How can a binder grip a row of β-strands that mixes aromatic rings with acidic and basic side chains? It must cover greasy patches, satisfy exposed backbone groups and accommodate charges, all at once. The target here is a DUF6504 domain-containing protein from unclassified Chloroflexota, and the binder is a nanobody. All structures and binding outcomes are computed, and none has been tested by experiment.

Target sequence: MKLFKSHKSVPSREPIRLLALHHGYFPRRFAWRGQNYAIDTVERAWTEVRSGGTVEGYRFRVRCAEGTFELLQEAASKRWYLIRGRAL

Starting nanobody: QVQLVESGGGLVQPGGSLRLSCAASGSDSGPFLMGWYRQAPGKQRELVAHINFFGNTGYADSVKGRFTISRDNAKNTVYLQMNSLKPEDTAVYYCNELAFDLLTGTYRTIKDSDSWGQGTQVTVSS

Folding the sequences together gives this model.
Amino acid sequence: MKLFKSHKSVPSREPIRLLALHHGYFPRRFAWRGQNYAIDTVERAWTEVRSGGTVEGYRFRVRCAEGTFELLQEAASKRWYLIRGRAL
Amino acid sequence: QVQLVESGGGLVQPGGSLRLSCAASGSDSGPFLMGWYRQAPGKQRELVAHINFFGNTGYADSVKGRFTISRDNAKNTVYLQMNSLKPEDTAVYYCNELAFDLLTGTYRTIKDSDSWGQGTQVTVSS
Repeated sequence: MKLFKSHKSVPSREPIRLLALHHGYFPRRFAWRGQNYAIDTVERAWTEVRSGGTVEGYRFRVRCAEGTFELLQEAASKRWYLIRGRAL
Repeated sequence: QVQLVESGGGLVQPGGSLRLSCAASGSDSGPFLMGWYRQAPGKQRELVAHINFFGNTGYADSVKGRFTISRDNAKNTVYLQMNSLKPEDTAVYYCNELAFDLLTGTYRTIKDSDSWGQGTQVTVSS
């Protein structure tokens, strides 16, 4: 797959704005749909690889006061997304 | 599910060196954040070193300057180079996947994989 941000109906990747990083790699704060979120814990982080071993992105399961979110940073573009089970 | 296997322990004299390996295998993507723990007899397990996928590292004060954590992402393997070993370093060494608490700046094992391998014994005797 050439582009990591293919938009299928389920799951969806909704663009977000990363507002702060901890030491340049852990997401610390992000904006989504007009609201800012502060991250309390990076509960798990892992790479996503395509067939053949190339890293396509970095996934973060994060806990905020509002709940748990899954974020994705595309490796090539450095763009950030929220991962949702179904598009709204 | 990620399986972690520790190796490279052994018996060494004070001042000696050992290199530990932590091989990760499984059906999932590679873990981003990994750490080495040790447990001496009668003591609690303690985190001695950690590394993220980009190679950023951290160390417990007791090992800083003597231990070096590194990783080979192509092999999904994390290493602990232990130099200038002391009898106090005698322990079973374990690796595990970590979570990070941004509020306290501390590391812990992830909830989903709070299991431990058999570890690898390091013995430093005069």

Numbering runs sequentially along each chain, without an antibody scheme. Initially, CDR1 lies along target A45 to T47, CDR2 meets target Y25 and Y58, and CDR3 follows target I39 to R44. Substitutions always refer to the binder, and each candidate is compared with the baseline, the best design so far.

## Candidate 1

What does G30R+R108H do to the starting design?

Result: The pair is predicted to improve binding and becomes the baseline. In CDR1, R30 keeps glycine's backbone pairing with target T47 and adds packing against target V49, although a few hydrogen bonds disappear. Position 108 in CDR3 only grazes target T41 either way. Arginine's long stem covering valine is a plausible gain, but neither substitution is tested alone.

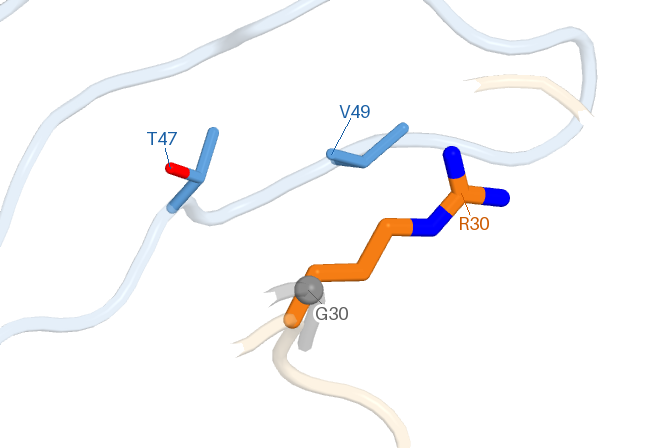
G30R beside target T47 and V49, with the old side chain gray, the new one orange and target residues blue. The close-ups each come from a single predicted structure, whose polar contacts are dashed; the discussion ignores those that don't recur across predictions.

## Candidate 2

How does L102S+L103F fare in CDR3?

Result: The predicted effect is strongly negative, and no reliable pose emerges. L102 had packed against target H22 and I39 and paired with the backbone of target D40, which L103 also touched. Serine may leave that patch uncovered, or phenylalanine may crowd the strand.

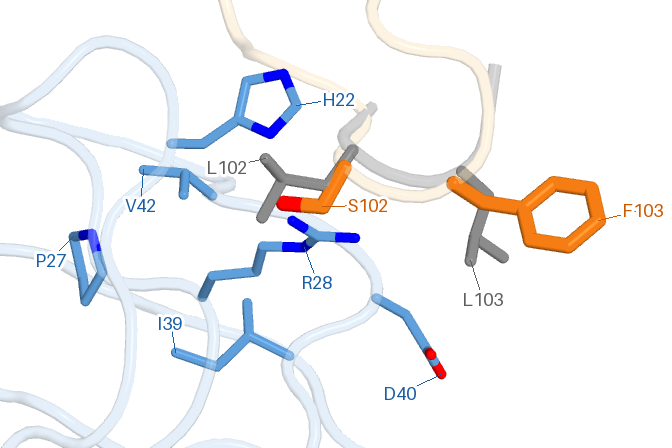
L102S+L103F near target H22, I39 and D40.

## Candidate 3

What follows from F53Y+I110R?

Result: Predicted binding is essentially unchanged, so the baseline stays. In CDR2, Y53 keeps phenylalanine's contacts with target T47 and V55 but loses Y58. In CDR3, R110 packs against target R44 as isoleucine did, while bringing positive charge near target R44 and R61. The preserved packing may explain the tolerance.

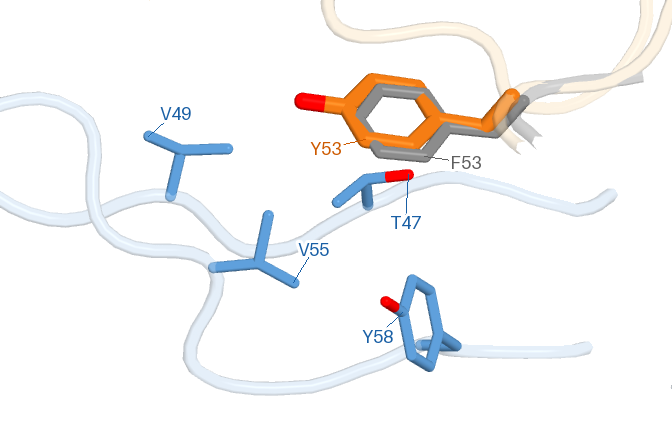
F53Y with target T47, V55 and Y58.

## Candidate 4

What about D28N+L33M in CDR1?

Result: This candidate is superior by the score and becomes the baseline. D28 only brushed target V49, whereas neutral N28 packs against it and pairs with its backbone. M33 covers target F26 as leucine did, and binder S29 gains a hydrogen bond to target E48. A closer fit along the strand may be responsible.

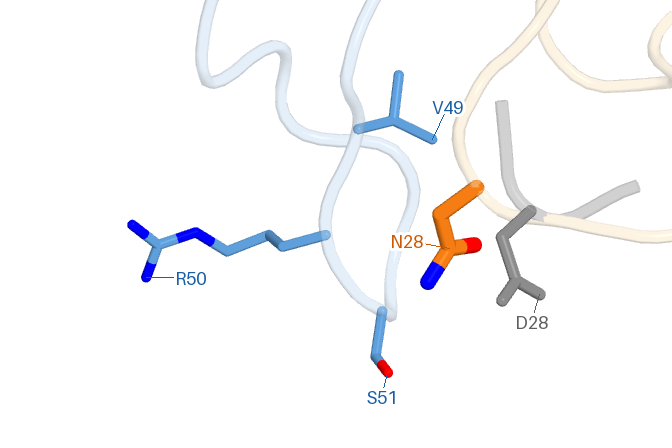
D28N beside target V49, R50 and S51.

## Candidate 5

Where does S29A+D101N lead?

Result: It is expected to hurt binding. S29 packed against target W46 and hydrogen-bonded to target E48 and R59, while alanine merely skims W46 and T47. Position 101 in CDR3 remains marginal to target D40 and T41, so the missing hydroxyl is the likelier cause.

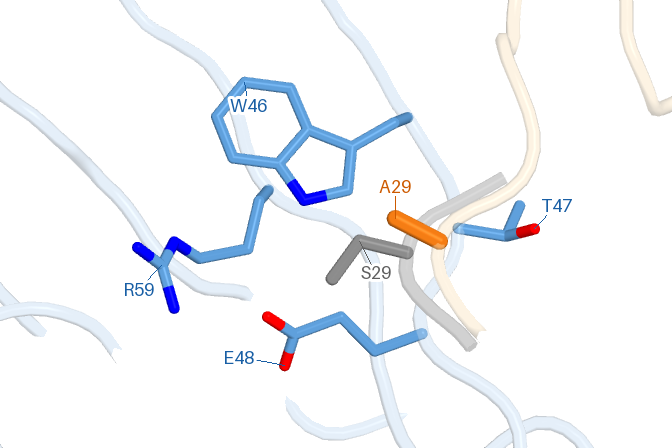
S29A among target W46, T47, E48 and R59.

## Candidate 6

How does the interface respond to N52S+F54E+L102T+L103Q?

Result: The set is predicted to impair binding severely. In CDR2, S52 loses asparagine's hydrogen bond to target Y25, and E54 gives up the ring that packed against target Y25 and Y58. T102 and Q103 hydrogen-bond around target D40, but the leucines' packing is gone. Polar bonds, which compete with water, seem a poor exchange for buried hydrophobic surface here.

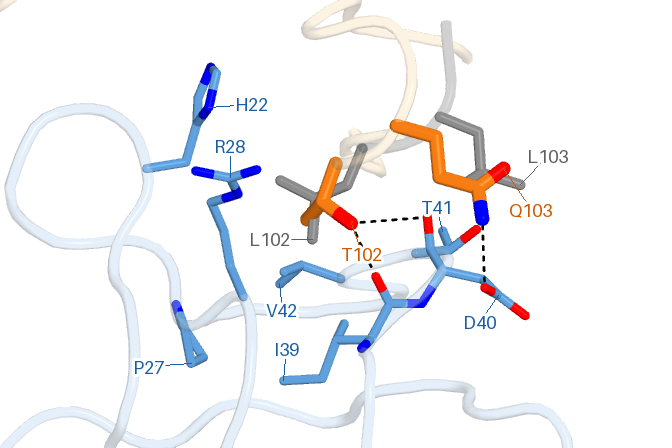
L102T+L103Q near target H22, I39 and D40.

## Candidate 7

What happens with N28S+F53G+E97K+I110Q?

Result: This candidate is far inferior by the score, with no dependable pose. F53G removes a ring from target T47, V55 and Y58, and E97K puts a like charge where CDR3 had a salt bridge to target R44. The other two alter contacts with target V49 and R44, so the cause cannot be singled out.

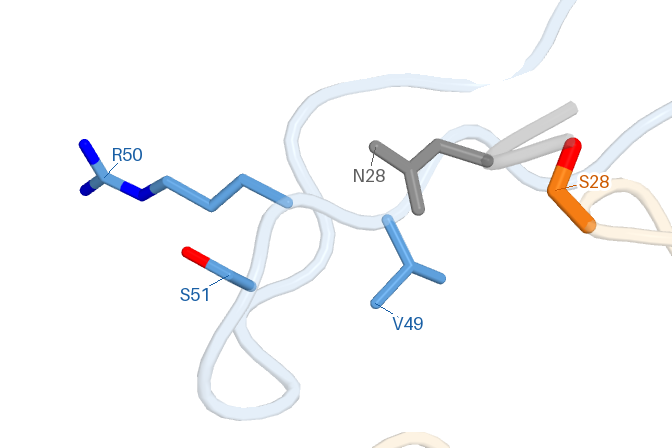
N28S near target V49, R50 and S51.

## Candidate 8

How does F32I+Y107R compare with the baseline?

Result: It is expected to hurt considerably. F32 in CDR1 touched target Y25, F26, A45, W46 and Y58. Isoleucine keeps the backbone pairing with A45 and reaches target T47 and F60, but abandons Y25 and F26. R107 in CDR3 also loses tyrosine's faint contact with those two rings. A branched side chain probably cannot span this aromatic cluster.

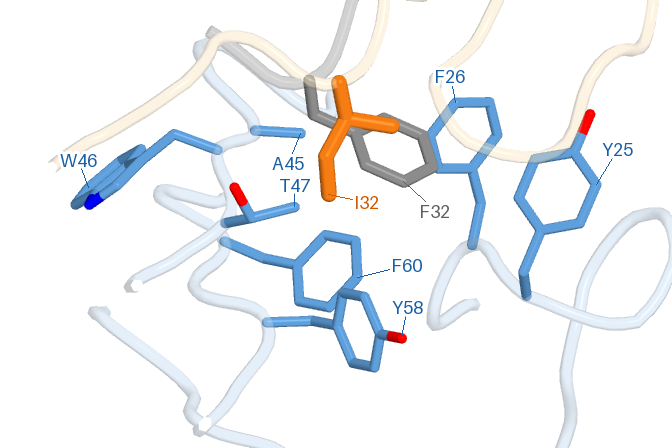
F32I amid target Y25, F26, W46, Y58 and F60.

## Candidate 9

What comes of F54G+N56W in CDR2?

Result: A large negative effect is predicted. Glycine loses F54's packing against target Y25 and Y58, while W56 settles against Y25, which asparagine only grazed. Binder N28 also stops packing against target V49. A ring at 56 apparently does not replace one at 54.

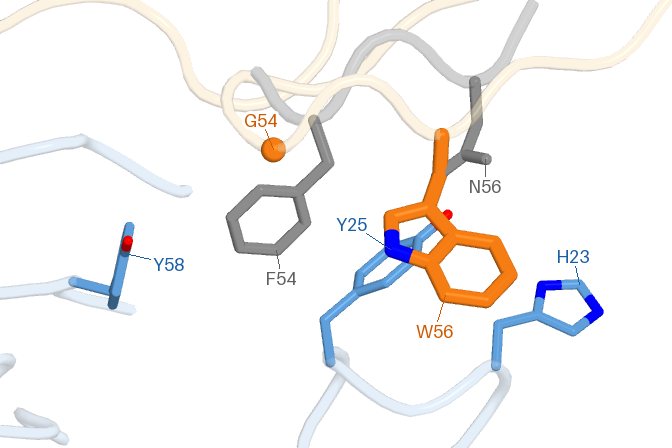
F54G+N56W with target H23, Y25 and Y58.

## Candidate 10

What is the effect of S29F+I110F?

Result: Together they are predicted to impair binding greatly, and the pose shifts. F29 lacks serine's hydrogen bonds and only skims target T47, while F110 loses isoleucine's contact with target R44. Binder F32 also leaves target W46. Either new ring may be too bulky for its place.

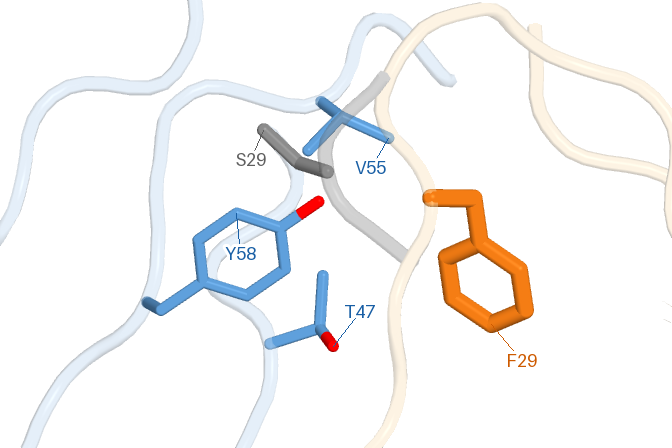
S29F near target T47, V55 and Y58, with the old binder overlaid on the new pose.

## Candidate 11

And F54W+N56V?

Result: By the score, it is much inferior. W54 still packs against target Y25 and Y58, and position 56 still only brushes Y25, so the local contacts do not explain the drop. Farther away, binder N28 loses its packing on target V49 and S29 its bond to target E48, possibly because the larger ring displaces the binder slightly.

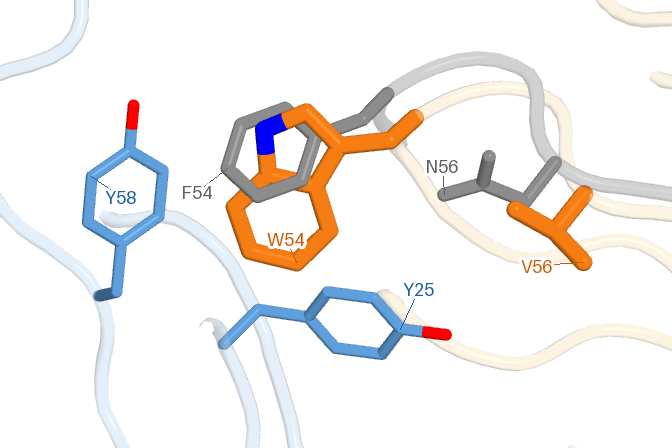
F54W+N56V beside target Y25 and Y58.

## Candidate 12

What does S29P+F32P+F53L+L102K do?

Result: The predicted effect is heavily negative, leaving no trustworthy pose. Proline has neither S29's hydroxyl nor F32's ring, and lacks the backbone NH for pairing with target A45. L53 removes another ring, and K102 puts charge where leucine covered target I39. Any of these could contribute.

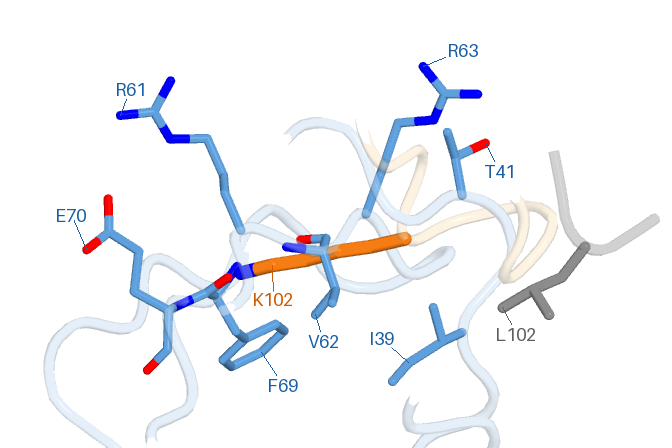
L102K with target I39, T41, R61 and R63, the variant overlaid on the earlier design's pose.

## Candidate 13

How does D101H+I110Y perform in CDR3?

Result: It is expected to hurt badly. H101 remains barely in touch with target D40 and T41. Y110 keeps isoleucine's packing against target R44, adds E43 and hydrogen-bonds to target R61. These contacts do not account for the decline, a reminder that more contacts need not mean a better design.

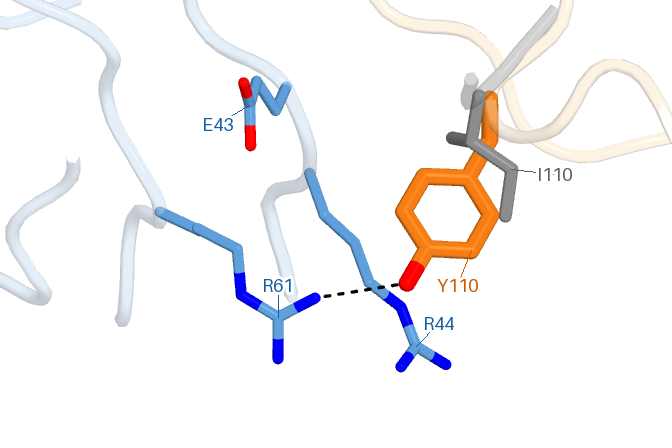
I110Y with target E43, R44 and R61.

## Candidate 14

What follows from N28M+N52I+T57A+D101S?

Result: The combination is expected to help and becomes the baseline. I52 replaces a hydrogen bond to target Y25 with packing against it, while M28 gives up asparagine's hold on target V49. Position 57 in CDR2 has no lasting target contact either way, and S101 remains peripheral, though it removes a negative charge near target D40. Covering Y25 or easing repulsion could help, but neither is isolated.

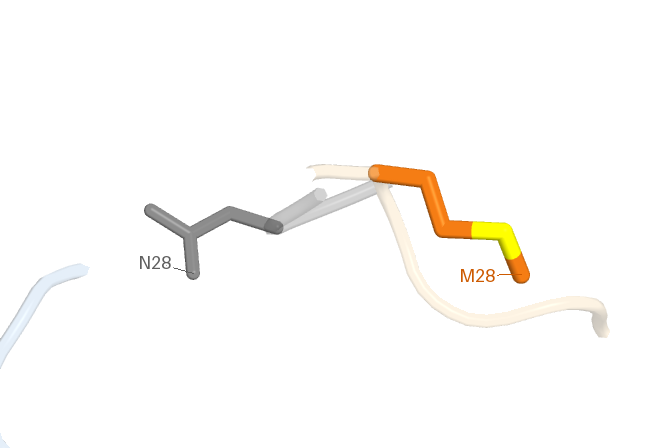
N28M, with the old binder overlaid on the new pose and no target residue close enough to draw.

## Candidate 15

What does F100R+S101Y do to CDR3?

Result: This pair is predicted to impair binding sharply. F100 packed against target H22 and F26 and paired with the backbone of target V42. Y101 takes over those roles, while R100 pairs with target E43. Binder L102 loses target H22 and R28, and A99 loses E43. The loop seems to slip by one residue into a less favorable register.

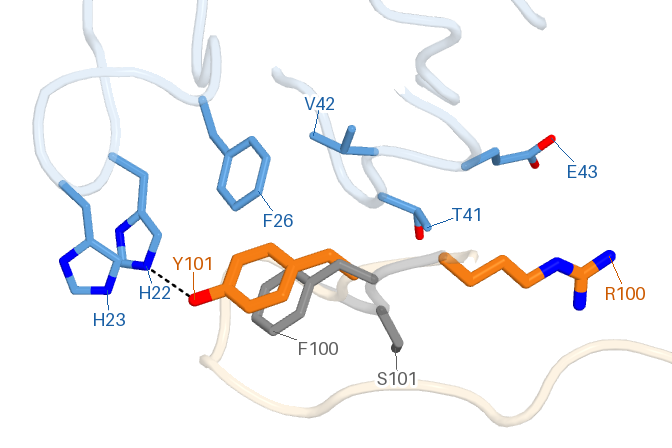
F100R+S101Y near target H22, F26, V42 and E43, with the old binder overlaid on the new pose.

## Candidate 16

How does S29D+F53Y fare?

Result: The predicted effect is roughly neutral, and the baseline stays. D29 keeps serine's packing against target W46, adds T47, and trades the bond to target E48 for one to the backbone of target V49. Y53 retains target T47, V55 and Y58. A small polar residue and an aromatic ring apparently still do their jobs.

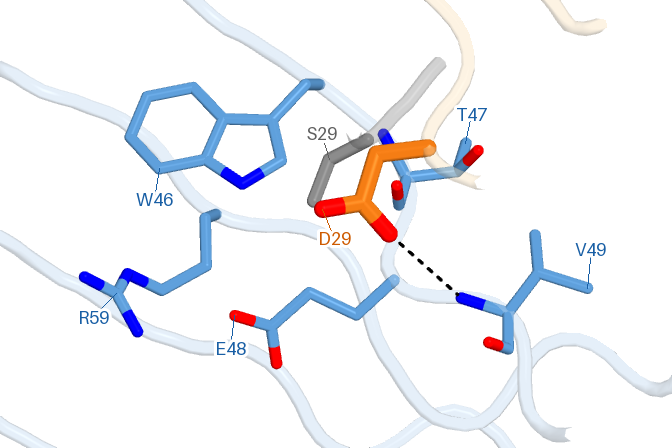
S29D among target W46, T47, E48, V49 and R59.

## What this target wants

The best design is candidate 14, carrying D28M+G30R+L33M+N52I+T57A+D101S+R108H relative to the start. It is far superior to the starting design by the score, and its interface is predicted with confidence.

Final nanobody: QVQLVESGGGLVQPGGSLRLSCAASGSMSRPFMMGWYRQAPGKQRELVAHIIFFGNAGYADSVKGRFTISRDNAKNTVYLQMNSLKPEDTAVYYCNELAFSLLTGTYHTIKDSDSWGQGTQVTVSS

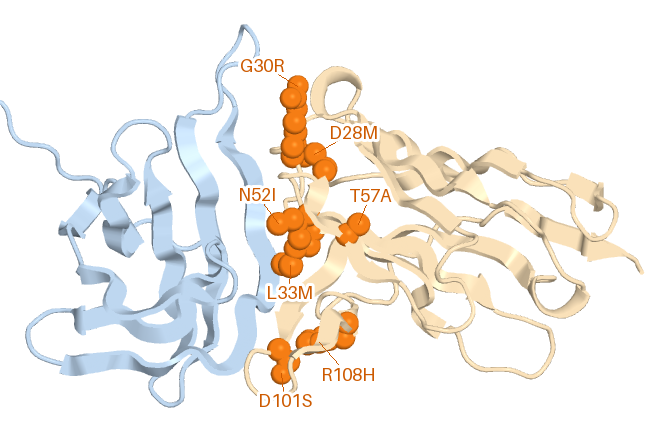
The final complex, with the target pale blue, the binder pale orange and side chains that differ from the start as orange spheres.

The predictions favor backbone pairing along the target's strands, through binder R30, F32, F100, L102 and L103, with hydrophobic side chains covering the surface alongside. Binder F32, F54 and F100 supply rings for the target's aromatic patches, position 53 accepts phenylalanine or tyrosine, and M33 and I52 cover target F26 and Y25. Leucines suit 102 and 103, a small hydrogen-bonding residue suits 29, and E97 with I110 meets target R44.

Although the substitutions all come in groups, the predictions argue against removing or greatly enlarging those rings, making the leucines polar, reversing the charge at 97, putting proline into the CDR1 contact stretch, or placing rings at 29, 101 or 110.